Substitutions in an antibody Fv modelled against a Bacillus DUF2524 family protein

The starting design was an antibody Fv placed against a helical surface of a DUF2524 family protein from Bacillus.

Target, possibly one domain of the protein: MSGFEKALEAVHQAEESVYHAQASTEIGDRQKSVLHLQIAKEKVHQAQKEVEGDVDAQHRLHQAVEHLRHLEEAQQALED

Starting design: VH: QVQLVQSGAELKKPGASVKLSCKASGYTFTDYNMSWVKQATGQGLEWIGEINPKRGTTYYNEKFKGRATLTADKSTSTAYMELRSLRSEDSAVYFCARLLNGLIMDIWGTGTTVTVSS VL: DIQMTQSPSSLSASVGDRVTITCKASDHIDAFLAWYQQKPGQAPRLLISGAILLDTGVPSRFSGSGTGKDYTLTISSLQPEDFATYYCQQSDNKPWTFGGGTKVEIK

Computed backbone of the complex, before any changes:
Amino acid sequence: MSGFEKALEAVHQAEESVYHAQASTEIGDRQKSVLHLQIAKEKVHQAQKEVEGDVDAQHRLHQAVEHLRHLEEAQQALED
Amino acid sequence: QVQLVQSGAELKKPGASVKLSCKASGYTFTDYNMSWVKQATGQGLEWIGEINPKRGTTYYNEKFKGRATLTADKSTSTAYMELRSLRSEDSAVYFCARLLNGLIMDIWGTGTTVTVSS
Amino acid sequence: DIQMTQSPSSLSASVGDRVTITCKASDHIDAFLAWYQQKPGQAPRLLISGAILLDTGVPSRFSGSGTGKDYTLTISSLQPEDFATYYCQQSDNKPWTFGGGTKVEIK
């Protein structure tokens, strides 16, 4: 799998982890959602370096960054 | 500066108890769980358990349940581990470690050597 | 309990070598893995969390990788100060468990 594809998979895993934590009463699920988000952010960052010169891939990774920001906000609301 | 300073070395006889302390400074003590880890001389690491100092709730490795007791004093920012019915195999260095996000031991204490000899 | 099998148990290498240490979990741990460095007479020090996340102040010659059950710590160019024992630790399911350690000796 390319770095771009690994980044998108990591974002998907982070999304599923946050949604799972929203439906869960387990504090461990919230803790894991934070780590999944951190992993996805790192993989997106690495993928952005690898796709320099590919305007479409860069645009899609930028959208992934904004999606991760939304997921972080949703995750932070769980800790209230 | 974040620090975990542990109590000094202990020499004990089999059957005795020991209570170790771990004083935290440089951060909000109640925001992080505190874990305890055993390292026998020249051996690997073994997780004993953890305490949530805000709520006083604990989780123990089954291997130590019934012999280890974790407590915390919020007013002094100090975590404690008591180990009862000491045996020679309890001779080890014991570390406290702060749990970042409940999962990662990001800051470790200085360690306390416990020696149990007949 | 999730068992962590770490290999090798020890190794010797020269300054500048690429060193690779592996951890295998008995069950999938979904990248919930940390790497620690411990020098003689000292407490462990966090190097990597989440299998890939380098802790602040850790030199960039350290990197982590892996998925599922198989994880790797790499030192891209071994330095004399890297003489230590390295441990992996899973944080997917309690009790938290550690690998048996890898002692790295510099030739």
């Amino acid at each position: 799998m390319s770095g771009f594809e690994k980044a998108l998979e990591a974002v998907h895993q982070a999304e599923e982890s946050v949604y799972h934590a929203q439906a869960s009463t387990e504090i461990g699920d919230r803790q894991k959602s934070v780590l999944h988000l951190q992993i996805a952010k790192e993989k997106v960052h690495q993928a952005q370096k690898e796709v320099e010169g590919d305007v479409d891939a860069q645009h899609r990774l930028h959208q992934a960054v904004e999606h991760l920001r939304h997921l972080e906000e949703a995750q932070q609301a769980l800790e209230d | 500066q974040v620090q975990l300073v542990q109590s000094g070395a202990e020499l004990k006889k089999p059957g005795a108890s020991v209570k170790l302390s771990c004083k935290a400074s440089g951060y909000t003590f109640t925001d992080y769980n505190m874990s305890w880890v055993k390292q026998a001389t020249g051996q690997g690491l073994e997780w004993i358990g953890e305490i949530n100092p805000k709520r006083g709730t604990t989780y123990y490795n089954e291997k130590f349940k019934g012999r280890a007791t974790l407590t915390a004093d919020k007013s002094t920012s100090t975590a404690y581990m008591e180990l009862r019915s000491l045996r020679s195999e309890d001779s080890a260095v014991y570390f406290c470690a702060r749990l970042l996000n409940g999962l990662i031991m990001d800051i470790w204490g200085t360690g306390t050597t416990v020696t149990v000899s007949s | 309990d999730i068992q962590m099998t770490q290999s090798p148990s020890s190794l010797s290498a020269s300054v500048g070598d690429r060193v690779t240490i592996t951890c295998k979990a008995s069950d999938h741990i979904d990248a919930f893995l940390a790497w620690y460095q411990q020098k003689p007479g000292q407490a462990p020090r966090l190097l990597i969390s989440g299998a890939i996340l380098l802790d602040t102040g850790v030199p960039s010659r350290f990197s982590g990788s892996g998925t599922g059950k198989d994880y790797t710590l790499t030192i891209s160019s071994l330095q004399p100060e890297d003489f230590a024992t390295y441990y992996c630790q899973q944080s997917d399911n309690k009790p938290w468990t550690f690998g048996g350690g890898t002692k790295v000796e510099i030739k």

Binder residues carry the prefix H: (heavy chain) or L: (light chain), and target residues carry none. Numbering is sequential along each chain, not by an antibody scheme. All structures and binding changes were predicted by computer, and none was measured.

The light chain made most of the initial contacts. In CDR-L1, L:Asp30 hydrogen bonded to His36 and L:Phe32 lay against Lys32, Leu35 and His36. In CDR-L2, L:Ile52 rested on Ile39, Glu42 and Lys43, and L:Leu53 on Gln38, Ile39 and Glu42. L:Asp92 in CDR-L3 held Lys32 through a salt bridge and a backbone hydrogen bond, while H:Leu103 in CDR-H3 met Gln31 and Lys32.

The first variant, L:D92Y, was predicted to help binding greatly. The salt bridge to Lys32 was lost, but the backbone hydrogen bond survived and the tyrosine lay against the lysine, whose long aliphatic stem may suit an aromatic ring. L:Asn93 gained a hydrogen bond to Lys32, L:Asp30 leaned on His36, and L:Phe32 reached Ile39. This variant became the current lead.

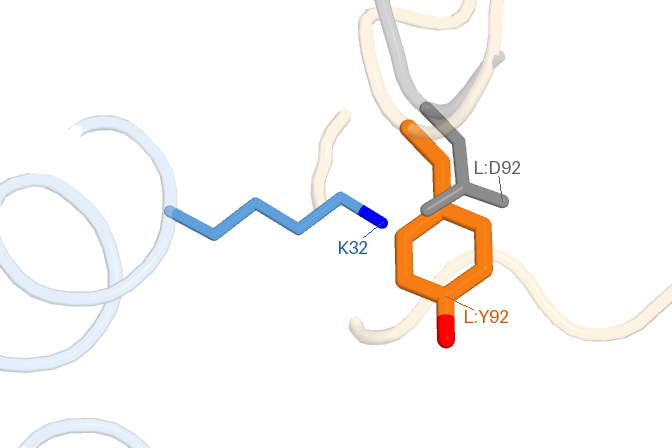
L:D92Y beside Lys32, with the old side chain in gray, the new one in orange and target residues in blue. In every panel, a dashed line is a polar contact in that particular model; the discussion ignores those that don't recur across predictions.

With H:L103R and L:S91W together, the predicted interaction was severely undermined. In the lead, H:Leu103 lay against Gln31 and Leu35, and L:Ser91 in CDR-L3 only grazed Leu35. The variant could not be placed reliably. Added charge or bulk near Leu35 may have been responsible, but the effects could not be separated, and neither substitution was kept.

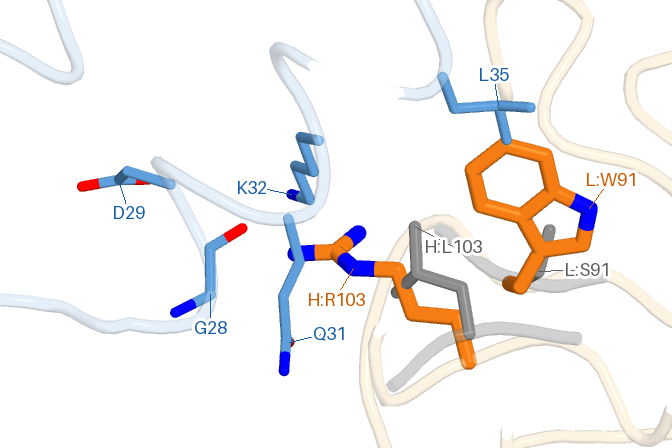
H:L103R and L:S91W laid onto the earlier design's pose, near Gln31, Lys32 and Leu35.

After L:F32S, the binder was expected to bind far more loosely. The phenylalanine had spanned Lys32, Leu35, His36 and Ile39, and with serine no dependable binding mode emerged. A small polar side chain probably left this largely nonpolar patch uncovered. The lead was unchanged.

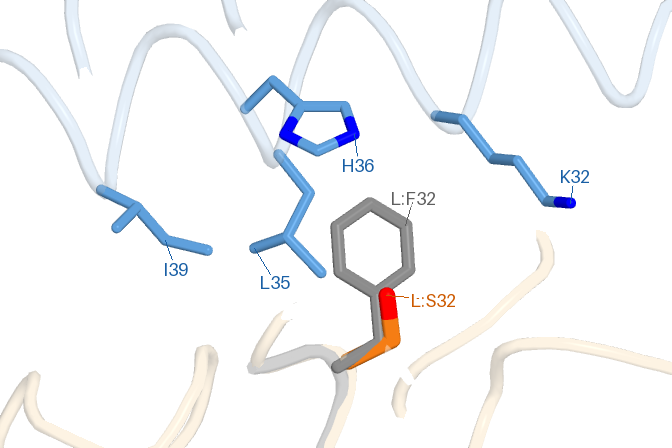
L:F32S laid onto the earlier design's pose, with Lys32, Leu35, His36 and Ile39.

The pairing of L:G50D and L:S91L appeared to hurt predicted binding badly. L:Gly50 in CDR-L2 had sat at the edge of contact with Leu35 and Ile39, and L:Ser91 likewise with Leu35. The variant's position on the target was uncertain. Both substitutions added volume where there may have been little room, and aspartate also brought charge to a hydrophobic surface. Both were discarded.

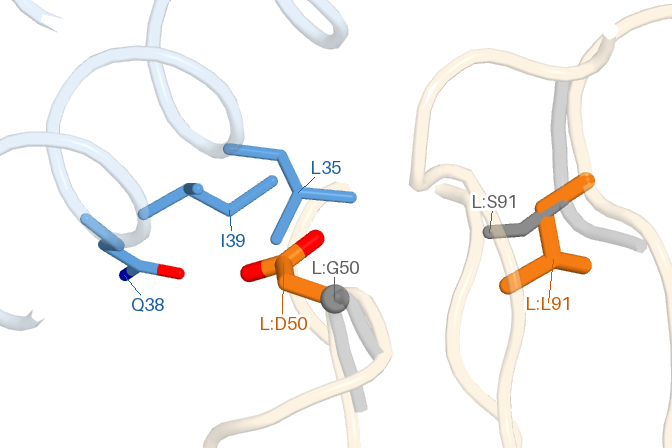
L:G50D and L:S91L laid onto the earlier design's pose, near Leu35, Gln38 and Ile39.

Owing to L:I52Y, the modelled interaction was greatly weakened. The isoleucine had rested against Glu42 and Lys43, presumably along their aliphatic portions, whereas the tyrosine variant found no convincing placement. The longer, rigid ring may have fitted poorly there, and isoleucine was retained.

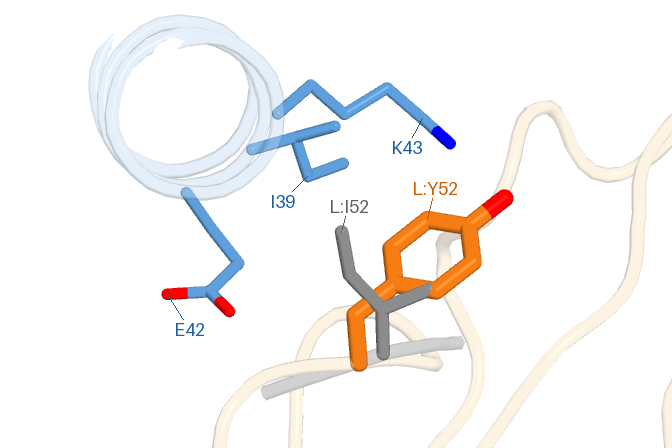
L:I52Y with Ile39, Glu42 and Lys43.

After L:F32I, the binder was predicted to bind more tightly. Isoleucine kept the phenylalanine's contacts with Lys32, Leu35 and His36 but gave up Ile39, which L:Ile52 took over. H:Leu103 shifted from Leu35 to Lys32, L:Asp30 exchanged its packing against His36 for a backbone hydrogen bond, and L:Asn93 lost its bond to Lys32. A more compact hydrophobic residue may have let the loops settle better. The variant, carrying L:D92Y and L:F32I, became the current lead.

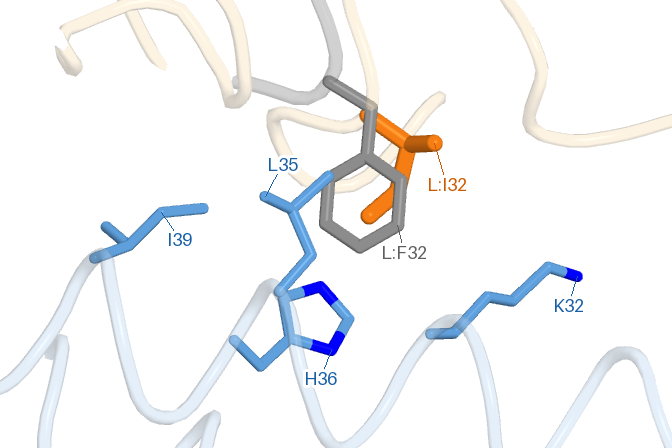
L:F32I with Lys32, Leu35, His36 and Ile39.

L:L53F was strongly detrimental to predicted binding. The leucine had fitted against Gln38, Ile39 and Glu42, and its replacement left the complex without a trustworthy arrangement. Since both residues are hydrophobic, the size or flat shape of the ring was the more plausible cause. Leucine stayed.

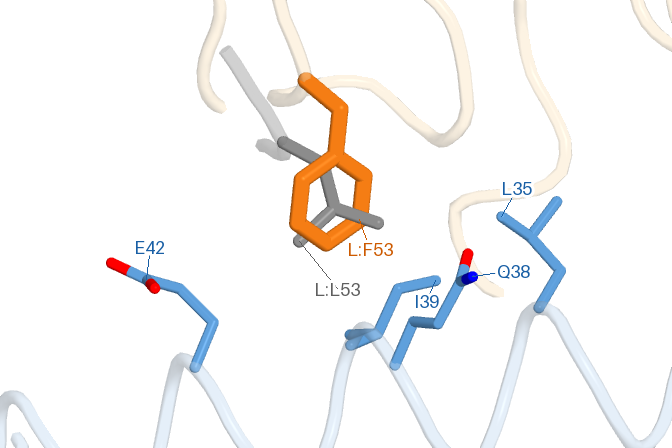
L:L53F with Leu35, Gln38, Ile39 and Glu42.

With L:D30L, the computed interaction was essentially undisturbed. The aspartate had touched Gln13 and made a backbone hydrogen bond to His36. Leucine lost the former and kept the latter, consistent with the main chain mattering more here than the side chain. The substitution was not adopted.

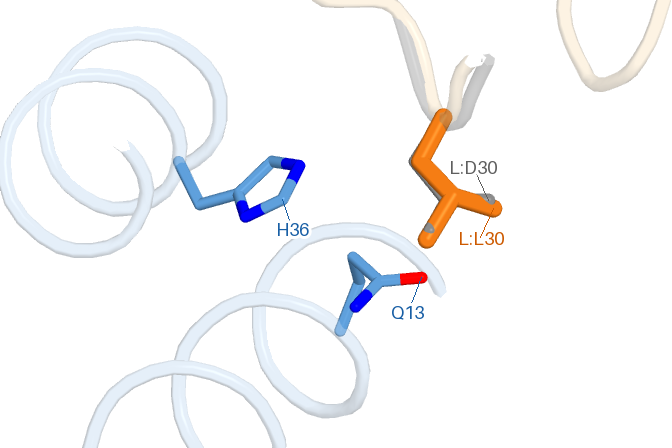
L:D30L with Gln13 and His36.

After H:L103R and L:S91N, the binder was expected to hold the target much less firmly. H:Leu103 had lain against Gln31 and Lys32, with L:Ser91 just brushing Lys32, and the variant had no well-defined placement. Arginine beside Lys32 could be repulsive, and it was common to both pairs tested at these positions, but it was never examined alone. The lead stood.

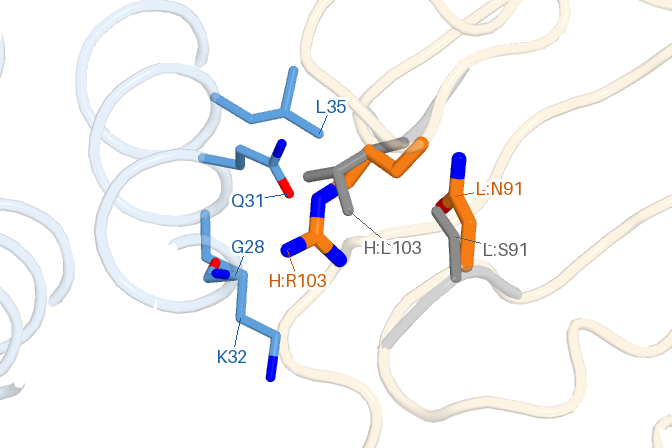
H:L103R and L:S91N laid onto the earlier design's pose, near Gln31, Lys32 and Leu35.

L:I32Q seemed, in the prediction, to damage binding severely. Isoleucine had covered Lys32, Leu35 and His36, whereas the glutamine variant could not be docked with any certainty. Taken with serine, phenylalanine and isoleucine, this suggested that the position needed hydrophobic character, which a polar side chain of moderate size could not supply. Isoleucine was kept.

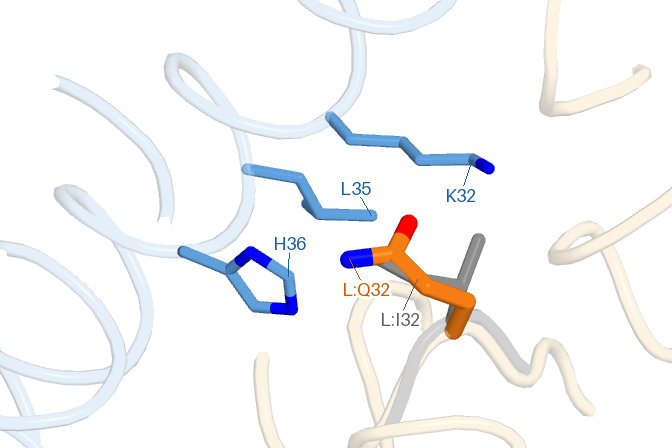
L:I32Q laid onto the earlier design's pose, with Lys32, Leu35 and His36.

Because of L:G50I, the predicted interaction was heavily undermined. Glycine had only skirted Leu35 and Ile39, and isoleucine might have seemed a chemical match for them, yet no reliable complex resulted. Lack of space, or a loop conformation that depended on glycine, could explain this. The substitution was dropped.

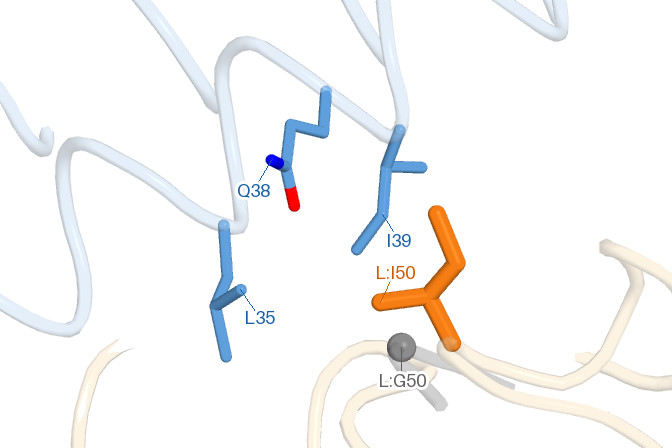
L:G50I with Leu35, Gln38 and Ile39.

After L:A31E and L:W96Y, the binder was predicted to bind more tightly. L:Ala31 in CDR-L1 had scarcely reached Ile39, whereas the glutamate formed a salt bridge with Lys43. Neither tryptophan nor tyrosine at L:96 in CDR-L3 made steady contact with the target, and H:Leu103 regained Leu35. The salt bridge was a plausible contributor, but an indirect effect of L:W96Y could not be excluded. Both substitutions were carried into the current lead.

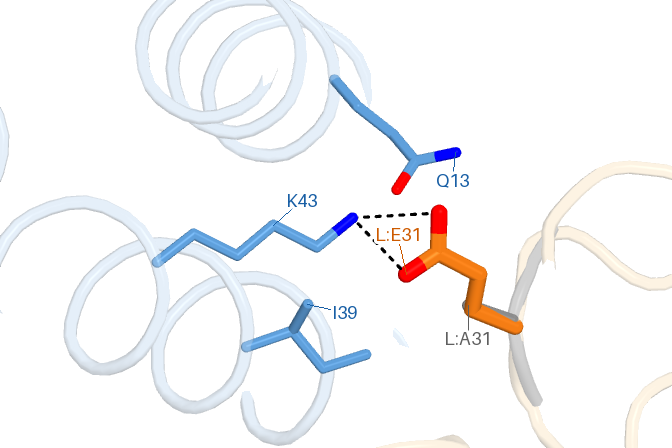
L:A31E with Gln13, Ile39 and Lys43.

L:L53K looked very harmful to modelled binding. Where leucine had lain against Gln38, Ile39 and Glu42, lysine made only a glancing contact with Gln38 and formed no salt bridge to Glu42. With the phenylalanine result, this pointed to a need for a nonpolar side chain of about leucine's size and shape. The lead was retained.

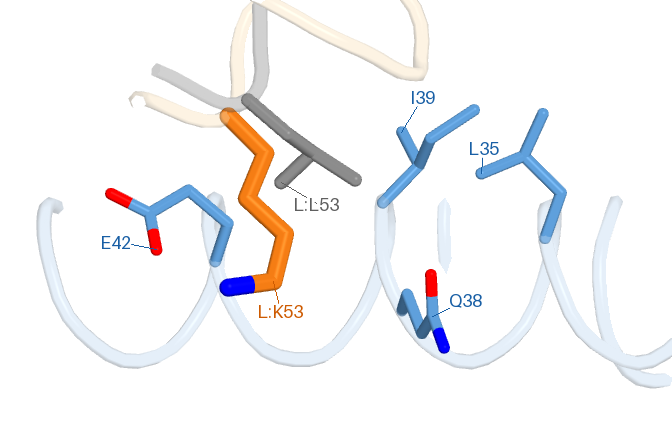
L:L53K with Leu35, Gln38, Ile39 and Glu42.

With H:N101S and L:Y92Q combined, the computed interaction was greatly weakened. H:Asn101 in CDR-H3 had hydrogen bonded to the backbone of Gln31 and lain against Gln31 and Val34, while the shorter serine hardly reached Gln31. Glutamine at L:92 preserved both the backbone hydrogen bond and the packing with Lys32. The visible loss was therefore in the heavy chain, although removing the tyrosine ring may also have mattered. Neither substitution was kept.

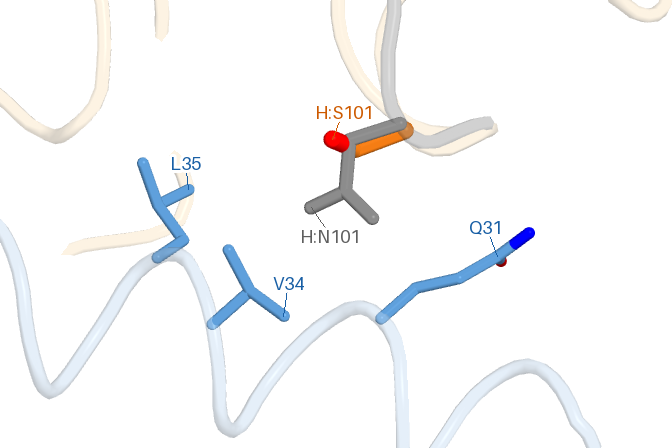
H:N101S with Gln31, Val34 and Leu35.

After H:L103F, the binder was expected to bind much more loosely. Phenylalanine touched Gln31, Lys32 and Leu35, just as leucine had, but nearby H:Asn101 lost its hydrogen bond and packing with Gln31. The larger ring may have displaced this part of CDR-H3, preserving its own contacts at a neighbor's expense. Leucine remained.

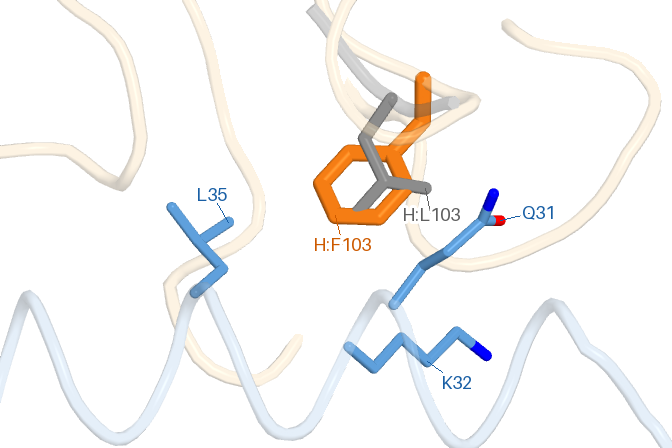
H:L103F with Gln31, Lys32 and Leu35.

L:G50R proved highly unfavorable for predicted binding. The slight contact of glycine with Leu35 and Ile39 gave way to a complex with no settled geometry. Acidic, hydrophobic and basic replacements had all fared poorly here, the acidic one as part of a pair, which suggested a limit of space or backbone shape more than of charge. Glycine was retained.

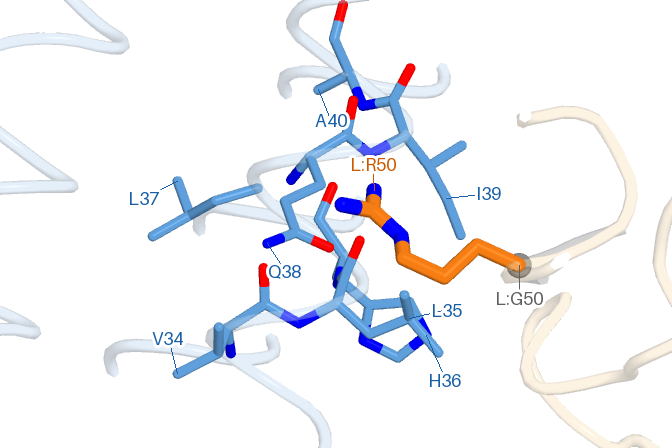
L:G50R laid onto the earlier design's pose, with the target segment from Val34 to Ala40.

The best design overall carried L:A31E, L:F32I, L:D92Y and L:W96Y, with the heavy chain unchanged. It was predicted to bind far better than the starting design, and its interface was modelled with confidence.

Final design: VH: QVQLVQSGAELKKPGASVKLSCKASGYTFTDYNMSWVKQATGQGLEWIGEINPKRGTTYYNEKFKGRATLTADKSTSTAYMELRSLRSEDSAVYFCARLLNGLIMDIWGTGTTVTVSS VL: DIQMTQSPSSLSASVGDRVTITCKASDHIDEILAWYQQKPGQAPRLLISGAILLDTGVPSRFSGSGTGKDYTLTISSLQPEDFATYYCQQSYNKPYTFGGGTKVEIK

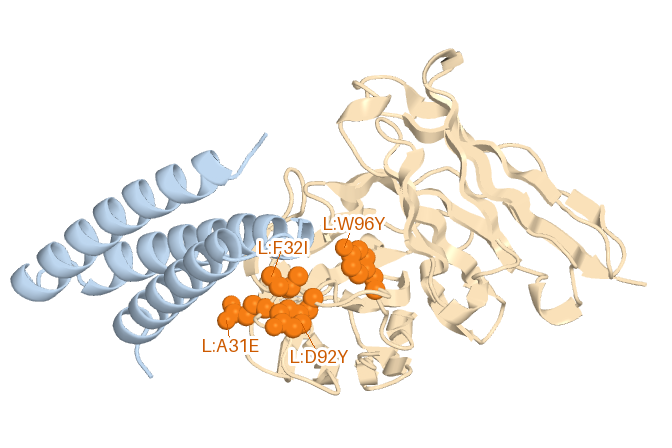
The whole final complex, with the target in pale blue, the binder in pale orange and side chains that differ from the start as orange spheres.

Overall, the predictions favored covering the helical face around Leu35 and Ile39 with compact aliphatic side chains. These were L:Ile32 against Lys32, Leu35 and His36, L:Ile52 and L:Leu53 around Ile39 and Glu42, and H:Leu103 against Gln31, Lys32 and Leu35, with H:Ile104 also resting on Leu35. At Lys32, a tyrosine at L:92 lying against the side chain was preferred to an aspartate salt bridge. Polar contacts bordered this core: H:Asn101 bonded to the Gln31 backbone, the backbone of L:30 bonded to His36 with either aspartate or leucine in place, and L:Glu31 paired with Lys43. The individual value of H:Asn101, L:Glu31 and L:Tyr96 remained unresolved.

The predictions argued against polar residues at L:32, lysine at L:53, aromatic rings at L:52, L:53 and H:103, and adding a side chain at L:50. Arginine at H:103 and larger residues at L:91 were disfavored only in pairs, so the more cautious choice was to keep leucine and serine there.